# Fitting a minibinder to a DUF4890 protein

The target is a DUF4890 domain-containing protein from Flavihumibacter petaseus, possibly one domain of it: MLVLMNCLFAPSFLLAQDKQKATPEERAASLTDWMKSKLQLTAEQEPKVKEINLKYAQNNEALKTAPGSKREKMKTLKADEASRDSELKAILTPEQYKIYQDSKAELKQKIKEKRKG

The starting binder has 67 residues and three helices: EEEEEEEDDEELEREAQEILRIVEELAEEAERDGDEDLQFLLNMIRQYEYDDMTALYIRAMVYGDED

Backbone model:
């Protein structure tokens, strides 16, 4: 029933929004939808994951206007990501958490490989 | 040492522009290849309007800044 997910303001619709600025709520909802599909979140897990993703999307948004050097903000983003992963680990099963980490690792590898050439 | 910080920020901004170009290229490739999982992840990053925060997040995620 992948067509039904397409009807819920499909990913291509979001992509075609001409890079419109997304609110923290929209970013969290989109990430949660991806995680729900990828990790097969249960009905009990989904709202907990969404709450976590919203918190960190709000933190990220606030950091955009915060004072400080780019390196200081990068350290904050790193710490936030570690905290987010820890909170997700408490919600996700070991198998779901591994899939989540593997997906992030694949993205990192693709960026590194493309940057190298 | 504040002089080093300004040069560091300029270098990070230059890296940010490079990373944003790479992300755009990967997104085009992922769409062409039909890699929906990668498209979704990259689109989440692009929703930050290609600003410095997006690039800093990606750099922190990929390289784990300073450590």
């Amino acid at each position: 029933m992948l067509v039904l997910m397409n009807c819920l303001f499909a990913p291509s619709f979001l992509l075609a929004q001409d890079k419109q600025k997304a609110t923290p709520e929209e970013r969290a909802a989109s990430l949660t939808d991806w995680m729900k599909s990828k990790l097969q979140l249960t009905a009990e897990q989904e709202p907990k994951v969404k709450e976590i993703n919203l918190k960190y999307a709000q933190n990220n948004e606030a950091l955009k206007t915060a004072p400080g050097s780019k390196r200081e903000k990068m350290k904050t983003l790193k710490a936030d990501e570690a905290s987010r992963d820890s909170e997700l680990k408490a919600i996700l099963t070991p198998e779901q958490y591994k899939i989540y980490q593997d997906s992030k690792a694949e993205l990192k590898q693709k960026i590194k490989e493309k940057r190298k050439g | 040492e504040e002089e080093e910080e300004e040069e560091d920020d300029e270098e990070l901004e230059r890296e940010a522009q490079e990373i944003l170009r790479i992300v755009e290229e990967l997104a085009e490739e992922a769409e062409r290849d039909g890699d929906e999982d990668l498209q979704f992840l990259l689109n989440m990053i692009r929703q930050y309007e290609y600003d410095d925060m997006t690039a800093l997040y990606i750099r922190a995620m990929v390289y784990g800044d300073e450590d």

The site is mostly helical and rich in lysine and arginine. Binder helix 1 meets target K70, R71 and the stretch from K110 to R115. Helix 2 lies against target L31, W34 and L107, while helix 3 reaches target M74, L77 and K108.

All structures and the effects of all sequence changes come from prediction, not measurement. Each variant makes several replacements in the binder and is compared with the baseline, the best design up to that point.

## Helix 2 and the end of helix 3

What happens with M44F, Y48E, Y50S and G64S? M44 rests on target S30 and L31, Y48 lies against target R27, Y50 has no lasting partner, and the G64 backbone hydrogen-bonds to target K78.

The variant comes out ahead in the prediction and becomes the baseline. F44 covers target R27 and L31, E48 stays by target R27, S50 reaches target K64, and S64 hydrogen-bonds to target K108. Binder D37 also gains a hydrogen bond to target W34. Fuller packing around target L31 may help, though the replacements cannot be credited separately.

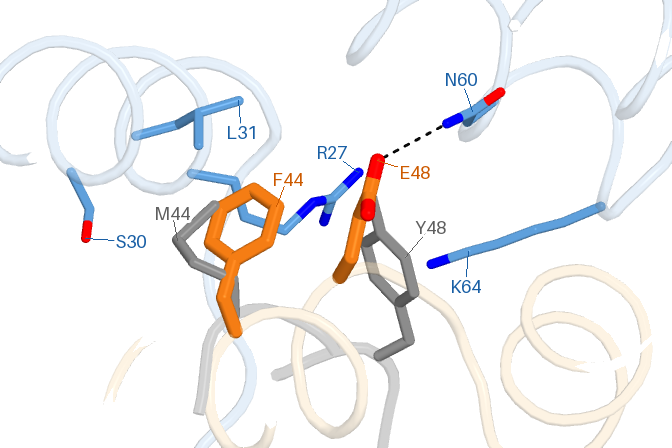
M44F and Y48E near target R27, S30 and L31, with old side chains gray, new ones orange and target residues blue. Throughout, dashed lines are the polar contacts of just the one model drawn; the text goes by what most predictions agree on, which may be fewer bonds.

How do E25L, A60I and M61G fare? E25 touches target K114, and A60 only grazes target M74, L77 and K78. M61 contacts target L107 and bonds through its backbone to target K108.

The ranking is about level, so the baseline stays. L25 still meets target K114, I60 settles against all of alanine's neighbours, and G61 makes little contact. A gain at 60 may offset a loss at 61.

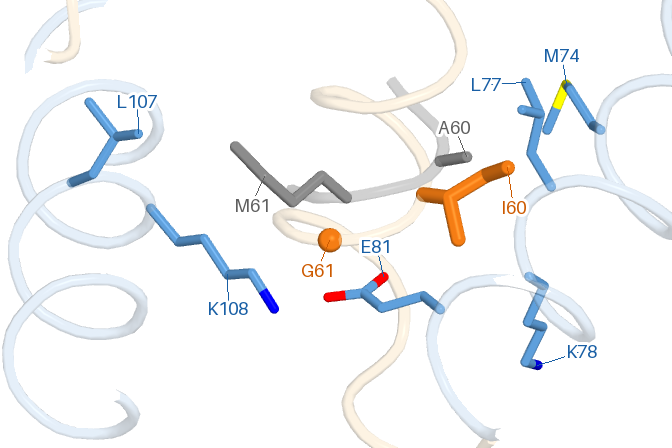
A60I and M61G beside target M74, L77, K78, L107 and K108.

What about L38G, F40Y, A60L and S64Q? L38 leans on target K110, and F40 spans target S30, L31 and W34. A60 is loosely engaged, and S64 bonds to target K108.

The modelled interaction gets weaker. L60 packs much as isoleucine does, but G38 loses its contact, Y40 keeps only target W34, and Q64 forms no hydrogen bond. These losses, along with glycine's tendency to loosen a helix, could explain the result.

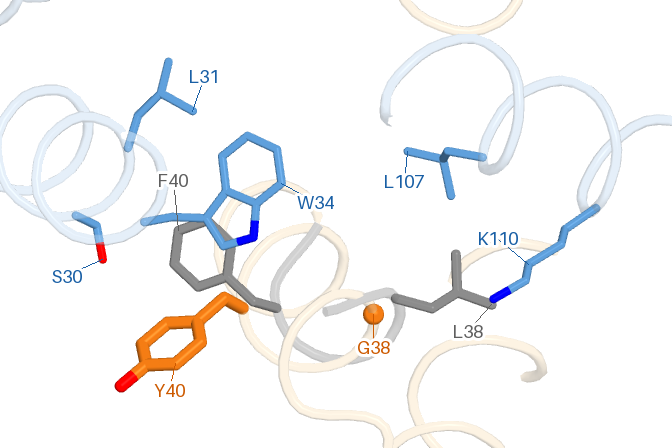
F40Y and L38G with target S30, L31, W34, L107 and K110.

Where do E13I, F40Q, F44H and Q47H lead? E13 contacts target K70, the phenylalanines share target L31, and Q47 brushes target R27 and nearby residues.

The prediction hardly moves, and the variant is set aside. I13 remains on target K70, Q40 on target W34 and H44 on target L31, while H47 hydrogen-bonds to target R27. That bond and a new salt bridge from binder E49 to target K64 may compensate for reduced packing.

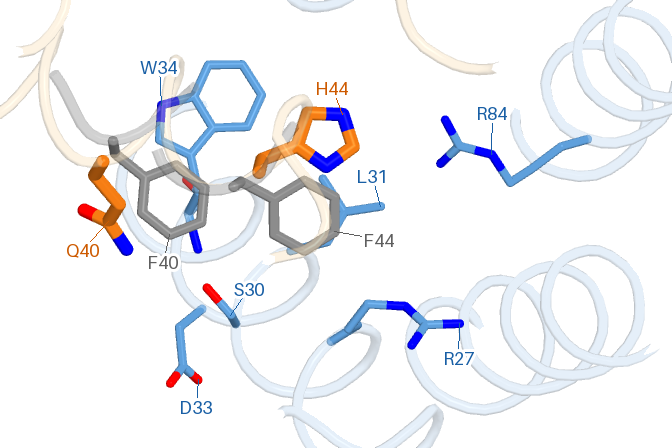
F44H and F40Q near target R27, S30, L31 and W34.

## The flanks of the site

What follows from E13Q, I22Q and L41Y? E13 sits against target K70, I22 against target K114 and R115, and L41 against target W34.

This variant ranks lower. Q13 keeps its contact, Q22 retains only target R115, and Y41 turns to target L107, which binder L42 and I45 no longer touch. Glutamine may suit the hydrocarbon stems of lysine and arginine less well than isoleucine, and tyrosine may crowd its neighbours.

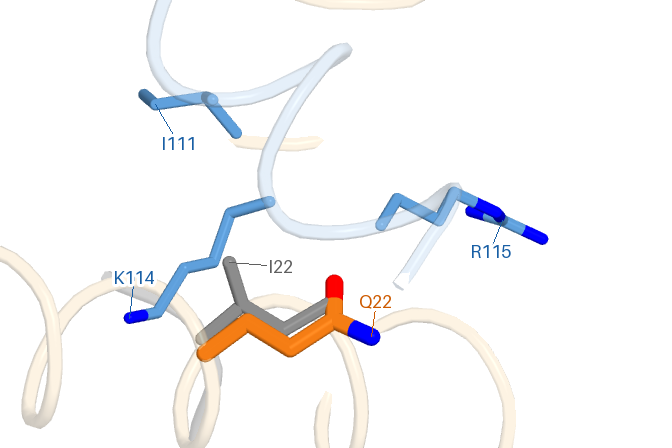
I22Q beside target I111, K114 and R115.

How does the binder respond to D37Y, D52W and A60H? D37 has a hydrogen bond to target W34 and a salt bridge to target K38. D52 pairs with target K70, and A60 touches the target only lightly.

It comes out behind in the prediction. Y37 lies on target W34 and K38 and bonds to target S103, W52 lies on target K70 and K73, and H60 bonds to target E81. The added ring contacts apparently fail to repay the aspartates' lost salt bridges.

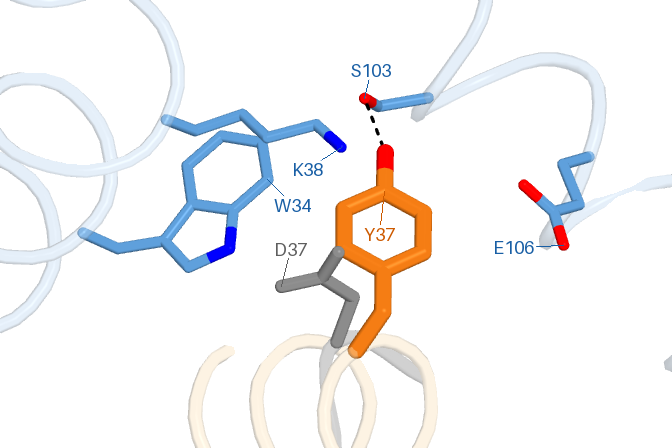
D37Y among target W34, K38, S103 and E106.

What do E25S, E49K and R59I do? E25 touches target K114, and E49 has no steady partner in the baseline. R59 rests on target M74, near the like charge of target R115.

The modelled interaction is essentially unchanged, so the baseline holds. S25 hydrogen-bonds to target K114, K49 skims target N60, K64 and L77, and I59 stays on target M74. These positions seem to have some latitude.

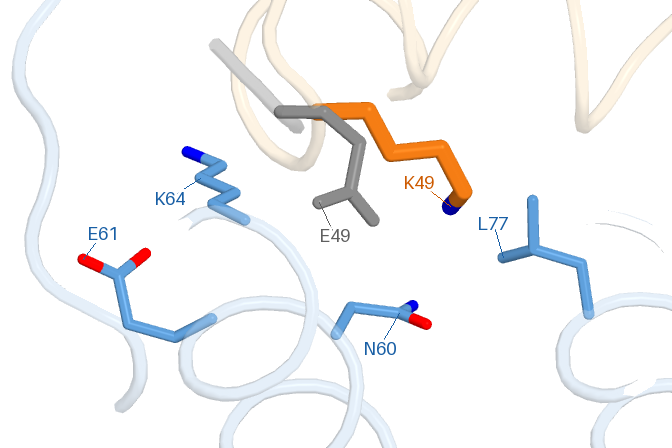
E49K near target N60, E61, K64 and L77.

## Helix 3 and the neighbouring loops

What is the effect of I19L, M61F and D67Q? I19 contacts target R115, M61 meets target L107 and bonds to target K108, and D67 just reaches target K78.

The modelled interaction gets stronger, and this variant is the new baseline. F61 packs against target K104, L107 and K108, while L19 and Q67 make only glancing contact. The ring is the likeliest contributor, since a leucine flanked by lysine stems offers it a broad nonpolar surface.

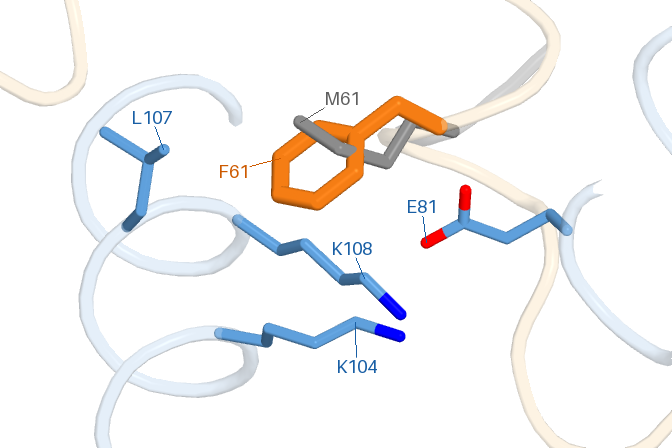
M61F with target E81, K104, L107 and K108.

How does the baseline compare with E5Q, D8N, D9I and F61A? E5 forms a salt bridge with target R71, D9 bonds to that residue's backbone, and D8 grazes it. F61 covers target K104, L107 and K108.

The variant ranks lower. Q5 and I9 lose contact, N8 remains marginal, and A61 has only a backbone bond to target K108. Removing either the acids or the ring could be responsible.

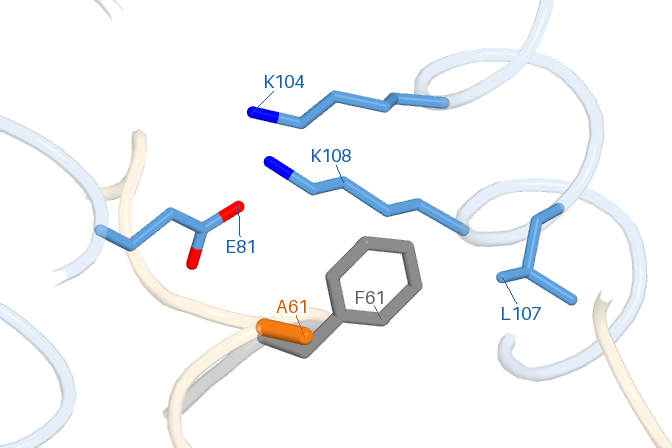
F61A beside target E81, K104, L107 and K108.

What comes of E49D, A60R and F61M? E49 sits near the like charge of target E61, A60 now packs on target M74, L77 and K78, and F61 lies over target L107 and its flanking lysines.

The design falls behind in the prediction. D49 forms salt bridges with target K21 and K64, and R60 with target E81, but M61 touches only target L107. Exposed ion pairs may be a poor exchange for the ring's packing.

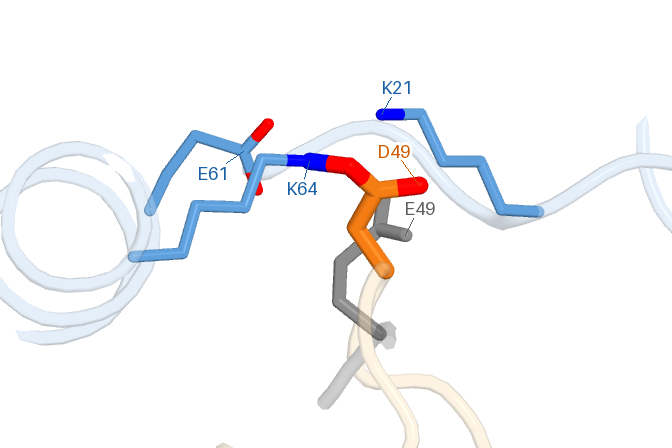
E49D near target K21, E61 and K64.

## Near target I111, K112 and R115

What happens with E5D, E18Y and V62D? E5 pairs with target R71, E18 pairs with target R115, and V62 nestles against target I111 and K112.

The modelled interaction weakens. D5 scarcely reaches target R71, Y18 rests on target R115 without a salt bridge, and D62 leaves valine's partners. A charged group probably suits the spot beside target I111 poorly, despite the surrounding lysines.

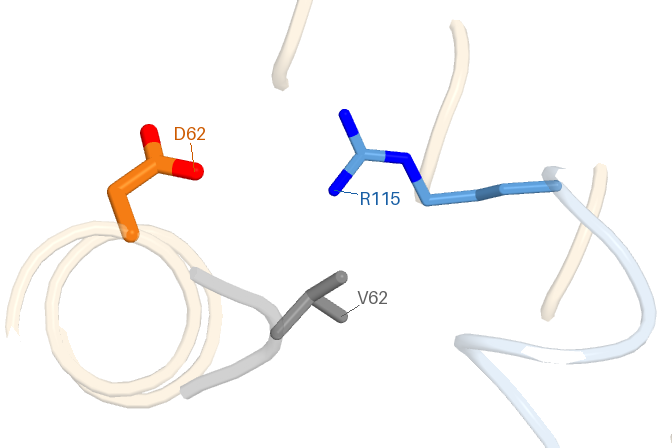
V62D near target R115, with the old binder laid onto the new pose.

What about E15D, E18R and L42R? Both glutamates form salt bridges with target R115, and L42 packs on target L107.

This combination ranks lower. D15 keeps its salt bridge, and R18 bonds to the backbone of target R115 despite their like charges. R42 finds no stable partner, and binder D37 and L41 lose contacts with target W34. Disturbing the nonpolar face of helix 2 is a plausible cause.

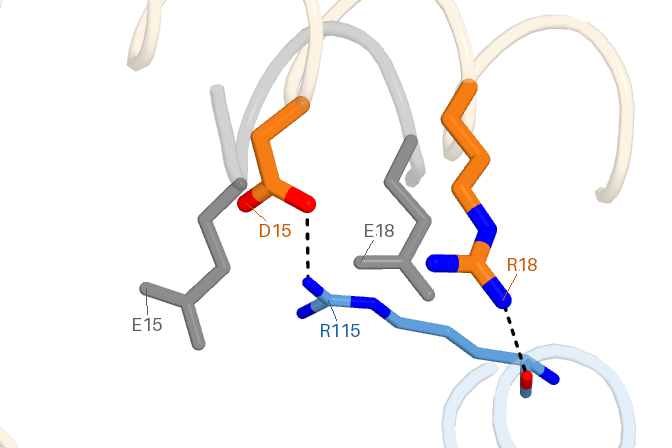
E18R and E15D beside target R115.

How do E5D, L41I, R59H and V62A fare? E5 pairs with target R71, L41 touches target W34, R59 now only brushes target M74, and V62 contacts target I111 and K112.

They come out behind in the prediction. I41 adds target L107 and H59 rests on target M74, but D5 loses the salt bridge and A62 has just a backbone bond to target K112. Shortening positions 5 and 62 seems to cost more than the other replacements add.

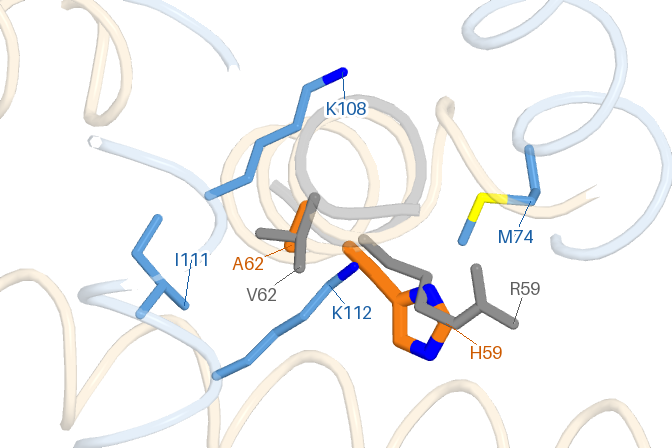
V62A and R59H with target M74, K108, I111 and K112.

## Helix 3 and its surroundings

What follows from E2R, E15Q and F61K? E2 has no regular target contact, E15 pairs with target R115, and F61 lies across target K104, L107 and K108.

The modelled interaction gets weaker. R2 stays unengaged and Q15 loses the salt bridge. K61 pairs with target E81, close to the positive target R84. Leaving the ring's nonpolar surface probably contributes to the decline.

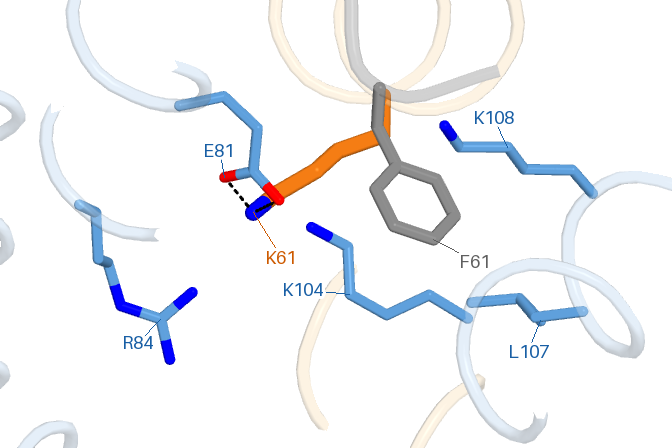
F61K among target E81, R84, K104, L107 and K108.

Where do E25D, E49W, V62Q and D65E lead? E25 grazes target K114, E49 is near target E61, V62 packs on target I111 and K112, and D65 skims target K108 and K112.

The variant ranks lower. W49 lies against target N60, L63 and L77, E65 reaches target K108, and D25 remains marginal. Q62 makes only faint contact, which again suggests that valine's packing matters.

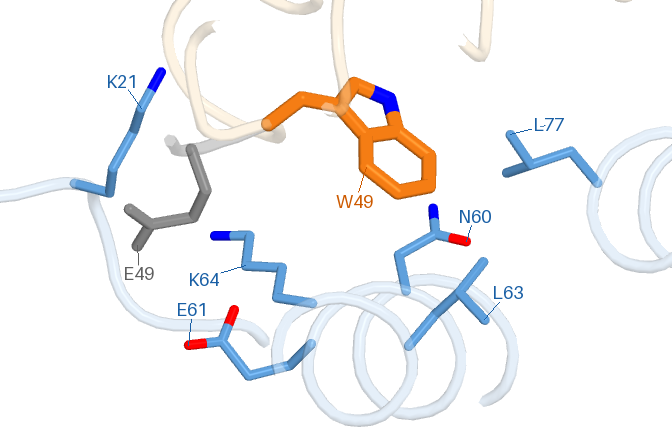
E49W near target N60, L63, K64 and L77.

What do E4M, E18R and R59A do? E4 has no steady partner, E18 forms a salt bridge with target R115, and R59 lightly touches target M74.

This variant comes out ahead in the prediction and takes over as the baseline. M4 stays unengaged, A59 remains marginal, and R18 lies against target R115 despite the like charge. Binder L56 gains target K73, M74 and L77, perhaps because alanine lets helix 3 settle. R18's contacts do not explain the gain, but its presence here points to L42R or E15D in the earlier decline.

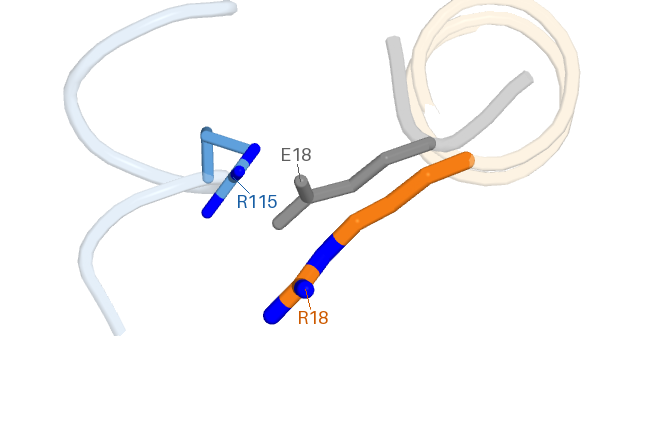
E18R beside target R115.

How does the binder respond to F40W, E49Y, A60I and F61D? F40 spans target S30, L31 and W34, and E49 now pairs with target K21 and K64. A60 touches target L77, and F61 covers target K104, L107 and K108.

The modelled interaction gets far weaker, and the binder shifts on the target. W40 meets target W34 and K38, Y49 target N60, and I60 target M74, while D61 forms a salt bridge with target K108. Binder D37 and L41 lose contacts with target W34. Disrupting the packing of helices 2 and 3 together may explain the size of the drop.

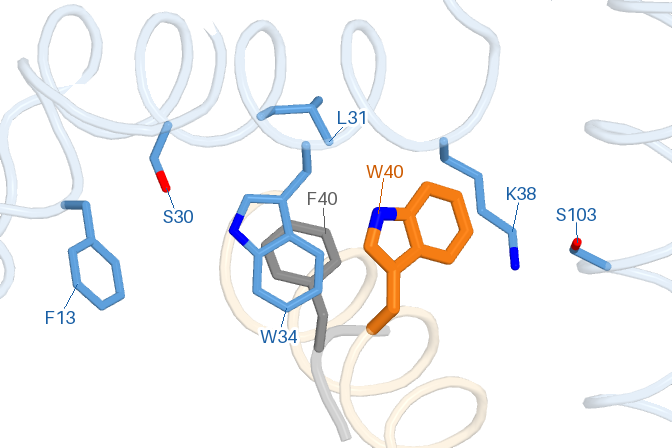
F40W near target S30, L31, W34 and K38.

## What the target wants

The best design carries E4M, E18R, I19L, M44F, Y48E, Y50S, R59A, M61F, G64S and D67Q. It ranks far higher than the start, with a confidently predicted interface: EEEMEEEDDEELEREAQRLLRIVEELAEEAERDGDEDLQFLLNFIRQEESDDMTALYIAAFVYSDEQ

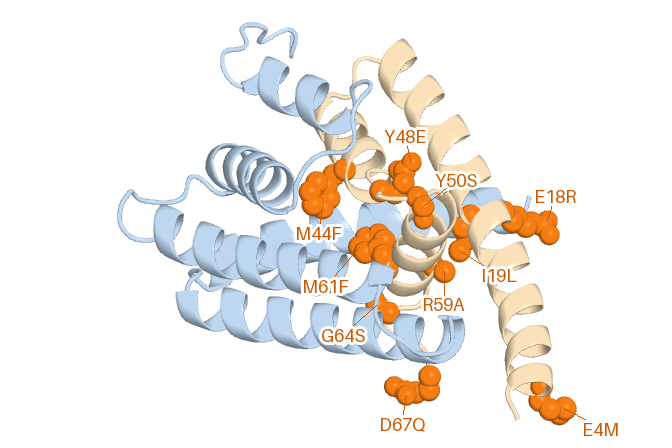
The whole final complex, with the target pale blue, the binder pale orange and side chains that differ from the start as orange spheres.

No replacement is tested alone, so the advice rests on patterns. The predictions favor phenylalanine at binder position 61, against target K104, L107 and K108, and valine at 62, against target I111 and K112. Every variant that replaces either residue ranks lower.

They also favor nonpolar side chains at binder 22, 41, 42 and 56, facing target I111, W34, L107 and M74 respectively. Binder F40 and F44 cover target L31, although polar residues there are tolerated in one combination.

Around this packing, the predictions favor keeping acids that reach the target's positive residues: binder E5 and D9 near target K70 to E72, D37 at target K38, and E15 at target R115. Binder S64 adds a hydrogen bond to target K108, while position 18 need not be acidic.

They argue against charge at binder 42, 61 or 62, glycine at 38, and giving up nonpolar packing for a salt bridge or a bulky contact elsewhere.